Engineer: What surface does the binder cover on our target, a cupin type-2 domain-containing protein from Corynebacterium?
Target: MSFHDVIAAAPAPVDGDGPAVQRLQTADGVNLIAMRFRAGQSLPDHRAAHPILVQCMEGRVRFSVGDRTETLTPGRVAHLPSMVPHRVDADEDSVFLLSMLT
Starting binder, 90 residues: SESLEEIIKAAIKSWVYSMSDYLSLQADNELEIYEERGKASKDSINFLEFIADKLENYMQRVSEKKDPEIYEQLKKLYEKFKRILKVVKQ

Backbone model:
């Protein structure tokens, strides 16, 4: 069993276009990755090798797949299959949790 | 002539600065999965090849002389992805 306070564990913000990233753990079947965005930072169009669950733990980000965009705030979760292109754009300073289902 | 090329180079630069740390972490993740399980899935290999090809393409579009820092970041990531690919495809 492992426990994470994702907001507290998220890395300090960085300057530049993209978020600060930190792997919180590798566990059998899931990798947890925390990201700290300043407002205006983004992850441009990209993909992952595994299915993902994504959650905004604090703040507000836009999660886009093709022409569809969903606003993520606390309480909302998105699932995406492996290799599907997507992008993330932070509207506010945000903490983002990515659960990579390995 | 100059406007489109400069727009493309700016986009590459922005992509590298936003994506580098996360891409490096993803490559590490794929190697660790291979080491734990003794094999890499088709999607793992496809992902690593896709990113390596993209990095190689971007290196061809960025002048090492004009943009040495971006070129070096691309090269470092590219070499990492190629090294991991050799391991997981064995």
């Amino acid at each position: 069993m492992s426990f994470h306070d994702v907001i507290a564990a998220a890395p300090a913000p960085v300057d530049g276009d993209g978020p600060a990233v930190q792997r919180l753990q590798t566990a059998d079947g899931v990798n947890l990755i925390a990201m700290r965005f300043r407002a205006g930072q983004s992850l441009p169009d990209h993909r992952a090798a595994h299915p993902i669950l994504v959650q905004c733990m604090e703040g507000r980000v836009r999660f886009s797949v093709g022409d569809r965009t969903e606003t993520l705030t606390p309480g909302r979760v998105a699932h995406l299959p492996s290799m599907v292109p997507h992008r993330v754009d932070a509207d506010e300073d945000s903490v983002f949790l990515l659960s990579m289902l390995t | 002539s100059e406007s489109l090329e400069e727009i493309i180079k700016a986009a590459i630069k922005s992509w590298v600065y936003s994506m580098s740390d996360y891409l490096s972490l993803q490559a590490d993740n794929e190697l660790e999965i291979y080491e734990e399980r003794g094999k890499a899935s088709k999607d793992s290999i496809n992902f690593l090849e896709f990113i390596a090809d993209k990095l190689e393409n971007y290196m061809q579009r960025v002048s090492e002389k004009k943009d040495p820092e971006i070129y070096e970041q691309l090269k470092k990531l590219y070499e990492k992805f190629k090294r991991i690919l050799k391991v997981v495809k064995q």

Analyst: It covers several strands and neighboring loops, mixing nonpolar and charged side chains. Binder positions 14 to 37 lie in its first helix, and 43 to 50 in its second. All structures and binding effects here are computed, not measured.

Engineer: Each candidate builds on the best design so far, the parent. Would S18G with I33L be expected to raise or lower binding?

Analyst: Neither; predicted binding stays about the same, so the parent remains. Glycine only grazes target Asp17 and Pro44, where serine nestled. The new leucine keeps target Thr102 but leaves His50.

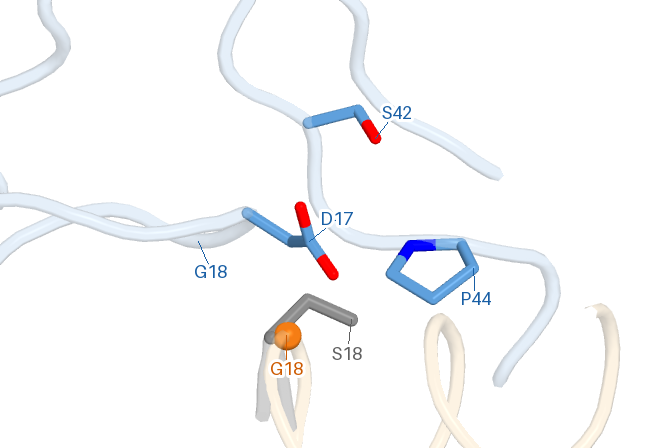
S18G near target Asp17, Gly18, Ser42 and Pro44, with the old side chain gray, the new orange and target residues blue. Dashes in these pictures mark polar contacts in a single prediction; the text follows the consensus of the predictions, so the two can differ.

Engineer: Is the D21E and E36I candidate predicted to bind more tightly?

Analyst: No; predicted binding is far weaker, with no reliable placement. Binder Asp21 only brushed target Val21, and binder Glu36 sat near the like-charged target Asp28. Those contacts don't explain the loss.

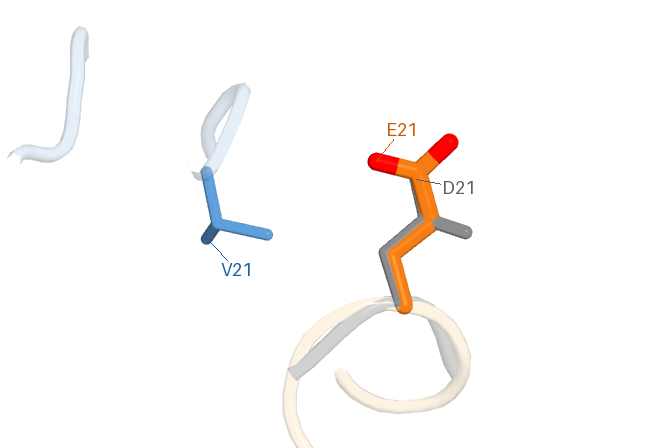
D21E beside target Val21, overlaid on the parent's pose.

Engineer: True or false: Y22V with F47K is expected to favor binding.

Analyst: False; predicted binding falls sharply, leaving the pose uncertain. Binder Tyr22 lay against target Met35, Leu43 and His46, and binder Phe47 against target Arg47, Ala48, Ala49 and Met83. Losing both rings plausibly removes much of the buried surface.

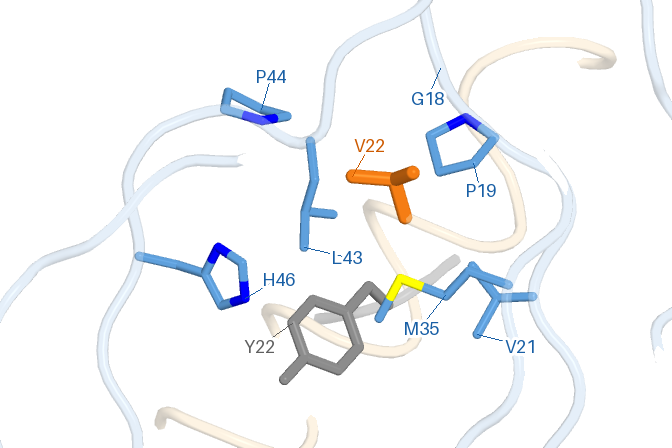
Y22V near target Met35, Leu43 and His46.

Engineer: Assess whether L25Y, F47H and F50H damage modelled binding.

Analyst: They do, in the prediction. Tyrosine at 25 trades target Ile33 for Val21 and Gln22. Histidine at 47 loses target Ala48, and histidine at 50 leaves target Arg47. The more polar rings may cover this loop less well.

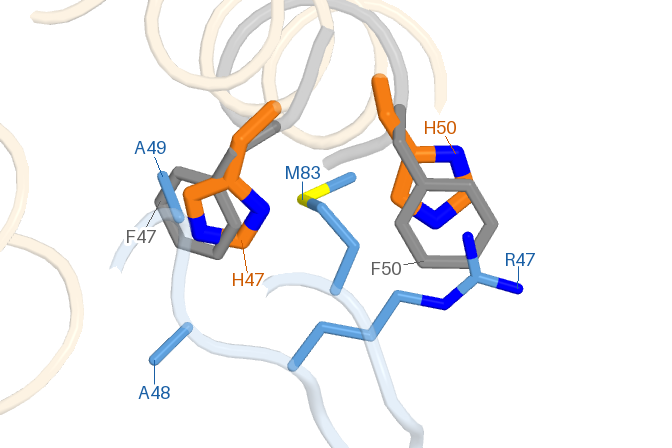
F47H and F50H by target Arg47, Ala48, Ala49 and Met83.

Engineer: Are W15V and F47R expected to make the binder stick better?

Analyst: No, they are predicted to make it much worse. Valine loses tryptophan's contact with target Pro44. The new arginine hydrogen-bonds to target Arg47's backbone, but brings like charges together and gives up target Ala48, Ala49 and Met83.

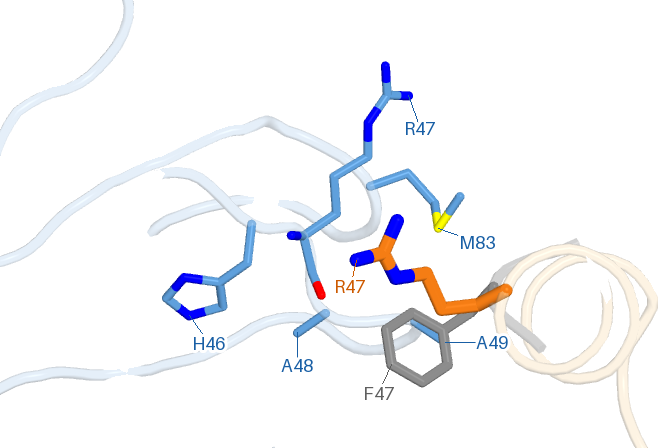
F47R near target Arg47, Ala48, Ala49 and Met83.

Engineer: Would E30F with E36A be expected to raise or lower binding?

Analyst: Lower it greatly, the prediction says. Phenylalanine touches target Ala49 and His50 but cannot make glutamate's hydrogen bond to His50. Alanine removes a like charge near target Asp28, apparently without compensating.

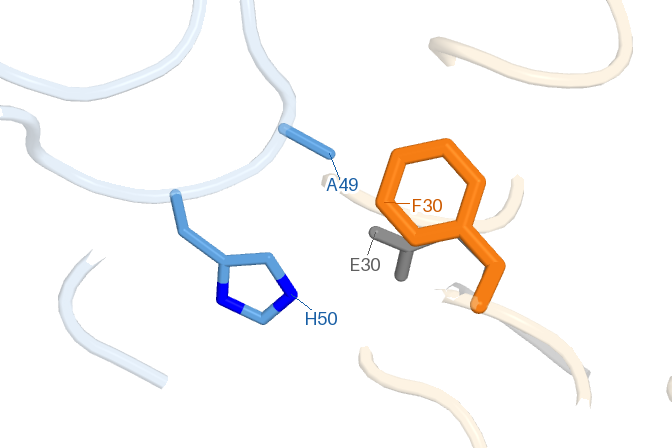
E30F beside target Ala49 and His50.

Engineer: Is the candidate with M19L, I33L and D43N predicted to bind more tightly?

Analyst: Yes, it is predicted to, and it becomes the parent. Binder Leu19 keeps methionine's contacts with target Leu43, Pro44 and His46. Binder Leu33 holds target Thr102, and binder Asn43 still hydrogen-bonds to target Ser82. Binder Trp15 gains a hydrogen bond to target Asp45's backbone, and binder Gln26 reaches target Ala48. The helix may seat better, but no single change can take the credit.

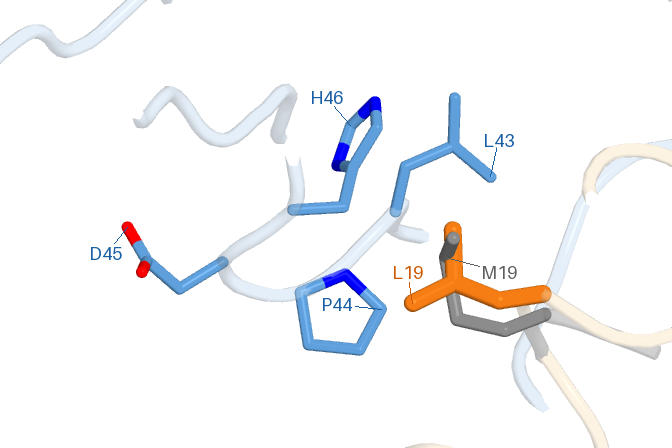
M19L near target Leu43, Pro44, Asp45 and His46.

Engineer: True or false: L19V with E30D is predicted to favor binding.

Analyst: False; the pair is expected to weaken it. Valine keeps target Pro44 but loses Leu43 and His46. Aspartate still hydrogen-bonds to target His50 but no longer lies against it. Both side chains may be too short.

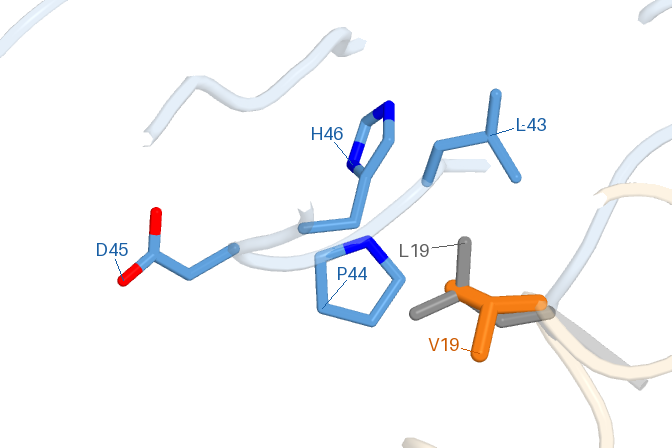
L19V near target Leu43, Pro44 and His46.

Engineer: Assess whether S18G and F47V damage predicted binding.

Analyst: They do; modelled binding suffers. Glycine loosens the contact with target Pro44, while valine keeps target Ala49 and Met83 but misses Ala48. S18G appeared earlier in a neutral candidate, so suspicion falls on the lost ring.

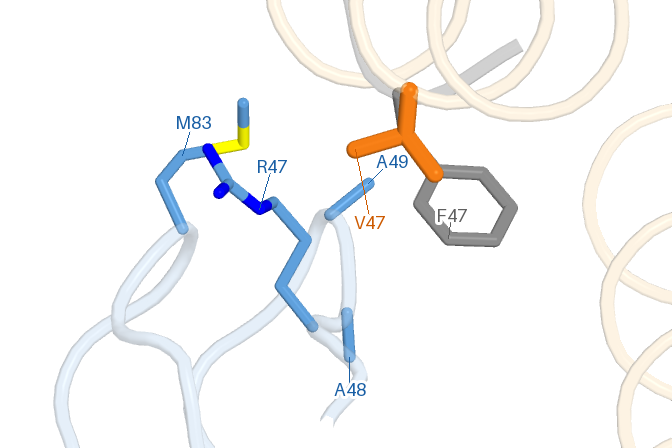
F47V by target Arg47, Ala48, Ala49 and Met83.

Engineer: Are N29I and S44T expected to make the binder stick better?

Analyst: Yes, predicted binding improves, and both carry forward into the new parent. Isoleucine exchanges a hydrogen bond to target Asn31 for close contact with Asn31 and Met100, whose nonpolar side chain should suit it. Threonine, much like serine, only skims the target near Ala49. That points to position 29 without isolating it.

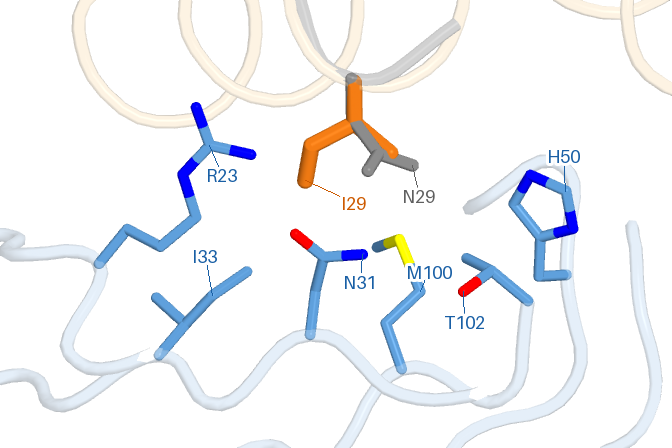
N29I near target Asn31, Ile33 and Met100.

Engineer: Would Q26R with F50T be expected to raise or lower binding?

Analyst: Lower it sharply, as modelled. Arginine keeps glutamine's contact with target Ala48 but loses Met100, and threonine leaves target Arg47. Binder Trp15 also loses its contacts, suggesting a wider disturbance.

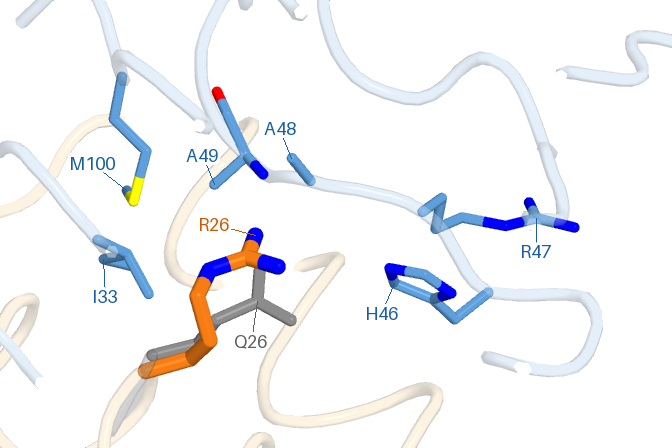
Q26R near target Ala48 and Met100.

Engineer: Is the S14N, L19F and F47Y candidate predicted to bind more tightly?

Analyst: No; computed binding is far weaker. Asparagine keeps the hydrogen bond to target Asp17, and phenylalanine keeps leucine's partners, but tyrosine loses target Ala48. Binder Trp15 and Ser18 leave target Pro44, perhaps displaced by the added bulk.

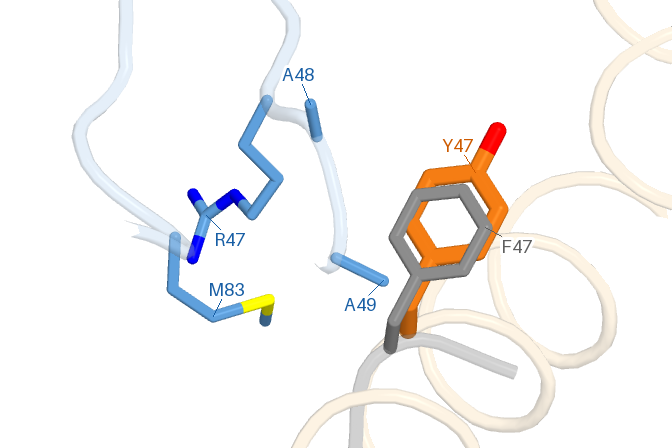
F47Y by target Arg47, Ala48, Ala49 and Met83.

Engineer: True or false: S18N with Y22E is expected to favor binding.

Analyst: False; the prediction is weaker binding. Asparagine adds hydrogen bonds to the target backbone at Asp17 and Ser42. Glutamate hydrogen-bonds to target His46 but loses tyrosine's contacts with target Leu98 and Met100. The new bonds seem a poor exchange for covering that nonpolar patch.

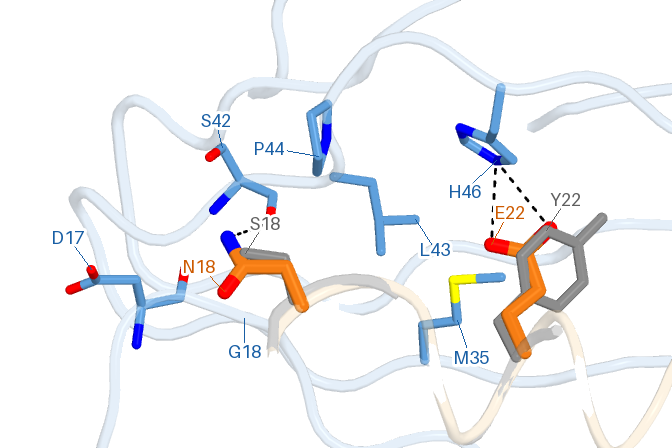
S18N and Y22E near target Asp17, Met35, Ser42 and His46.

Engineer: Assess whether I29N and F50E damage computed binding.

Analyst: They do, as modelled. Asparagine regains its hydrogen bond to target Asn31 but loses Met100. Glutamate replaces the ring against target Arg47 with a salt bridge, and binder Trp15 loses its contacts. This fits a nonpolar preference at 29, though either change could be responsible.

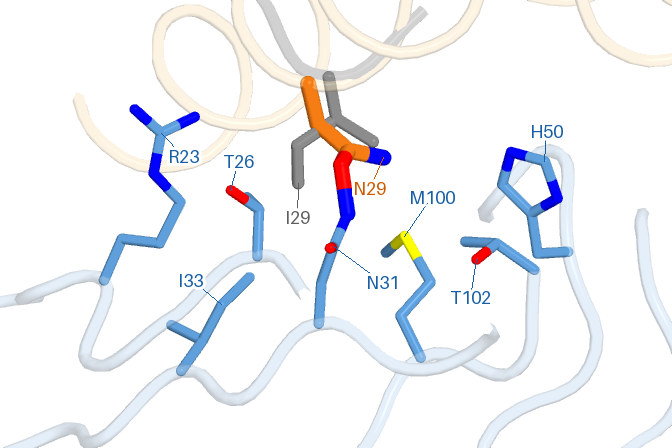
I29N near target Asn31, Ile33 and Met100.

Engineer: Are L25K, E32D and T44N expected to make the binder stick better?

Analyst: No, predicted binding is much worse, and no dependable pose emerges. Binder Leu25 rested on target Arg23 and Ile33, binder Glu32 formed a salt bridge with that arginine, and binder Thr44 was peripheral. Lysine could plausibly repel the arginine while poorly suiting the isoleucine.

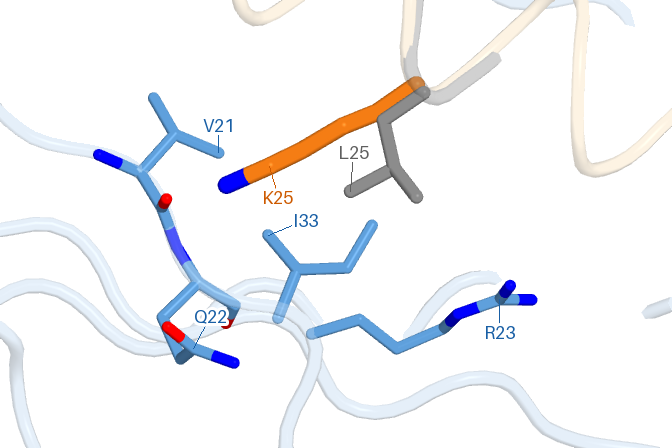
L25K near target Arg23 and Ile33, overlaid on the parent's pose.

Engineer: Would S14Y, L19M and E30L be expected to raise or lower binding?

Analyst: They are predicted to lower it. Tyrosine trades the hydrogen bond to target Asp17 for one to Ser42, and methionine keeps leucine's partners. Leucine at 30 touches target Ala49 but abandons His50, so a weaker candidate again lacks that hydrogen bond.

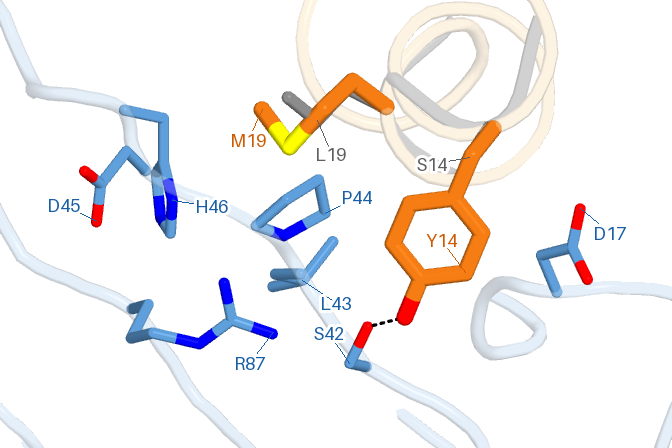
L19M and S14Y near target Asp17, Ser42, Leu43, Pro44 and His46.

Engineer: Is the E32D, N46E and F50E candidate expected to bind more tightly?

Analyst: No, predicted binding is essentially unchanged, so the parent stays. Aspartate preserves the salt bridge to target Arg23. Both new glutamates pair with target Arg47, perhaps offsetting the lost ring and binder Trp15's lost contacts. Tolerance of E32D and F50E here casts more suspicion on L25K and I29N earlier.

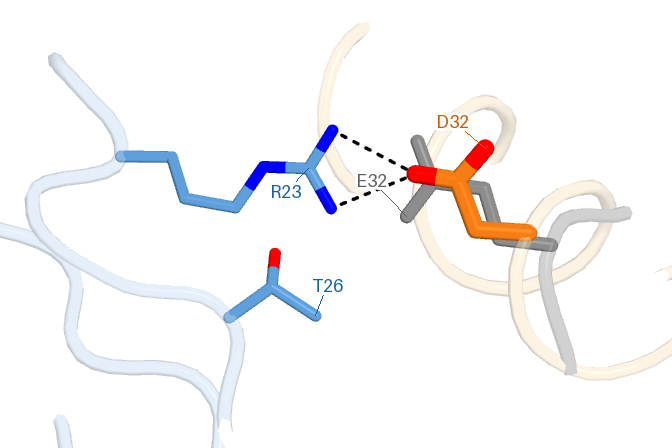
E32D near target Arg23 and Thr26.

Engineer: True or false: Y22W with L25Q is expected to favor binding.

Analyst: False; it is predicted to weaken binding greatly. Tryptophan touches target His46 and Ala48 but loses Met35, Leu98 and Met100. Glutamine hydrogen-bonds to target Val21's backbone and leaves Arg23 and Ile33. Together they seem to uncover the strands' nonpolar surface.

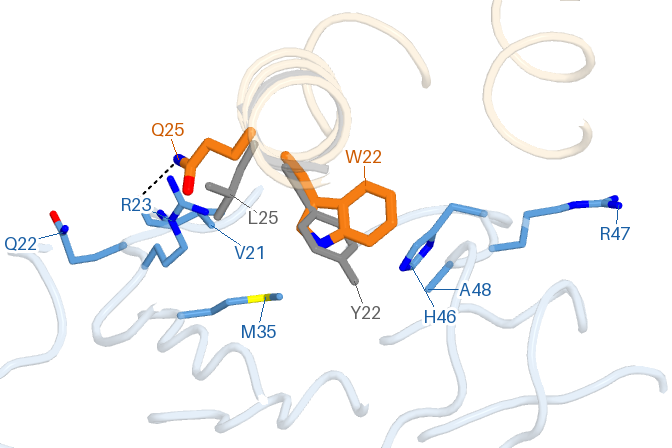
Y22W and L25Q near target Val21, Arg23, Met35, His46 and Ala48.

Engineer: Which design is best overall?

Analyst: The one carrying M19L, N29I, I33L, D43N and S44T. It is predicted to bind far better than the start, with a confidently modelled interface.
Final binder: SESLEEIIKAAIKSWVYSLSDYLSLQADIELELYEERGKASKNTINFLEFIADKLENYMQRVSEKKDPEIYEQLKKLYEKFKRILKVVKQ

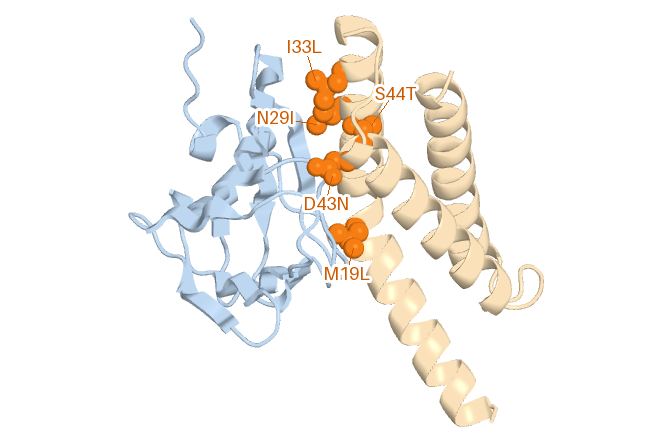
The final complex, with the target pale blue, the binder pale orange and changed side chains as orange spheres.

Engineer: What does this target want from a binder?

Analyst: With the caveat that the changes came in groups, the predictions favor a closely fitted, largely nonpolar first helix. Binder Trp15 and Leu19 cover the region around target Pro44, while binder Tyr22, Leu25 and Ile29 cover the strands around target Ile33, Met35, Leu98 and Met100. On the second helix, they favor phenylalanine at 47, against target Arg47, Ala48, Ala49 and Met83.

Among polar positions, they favor glutamine at 26 by target Ala48 and Met100, glutamate at 30 for target His50, and an acid at 32 for target Arg23. Position 50 can hold phenylalanine, or glutamate when 46 is also acidic. They disfavor shrinking or enlarging the side chains at 19, 22 and 47, placing positive charge beside the target's arginines, and giving up nonpolar contact for an extra hydrogen bond.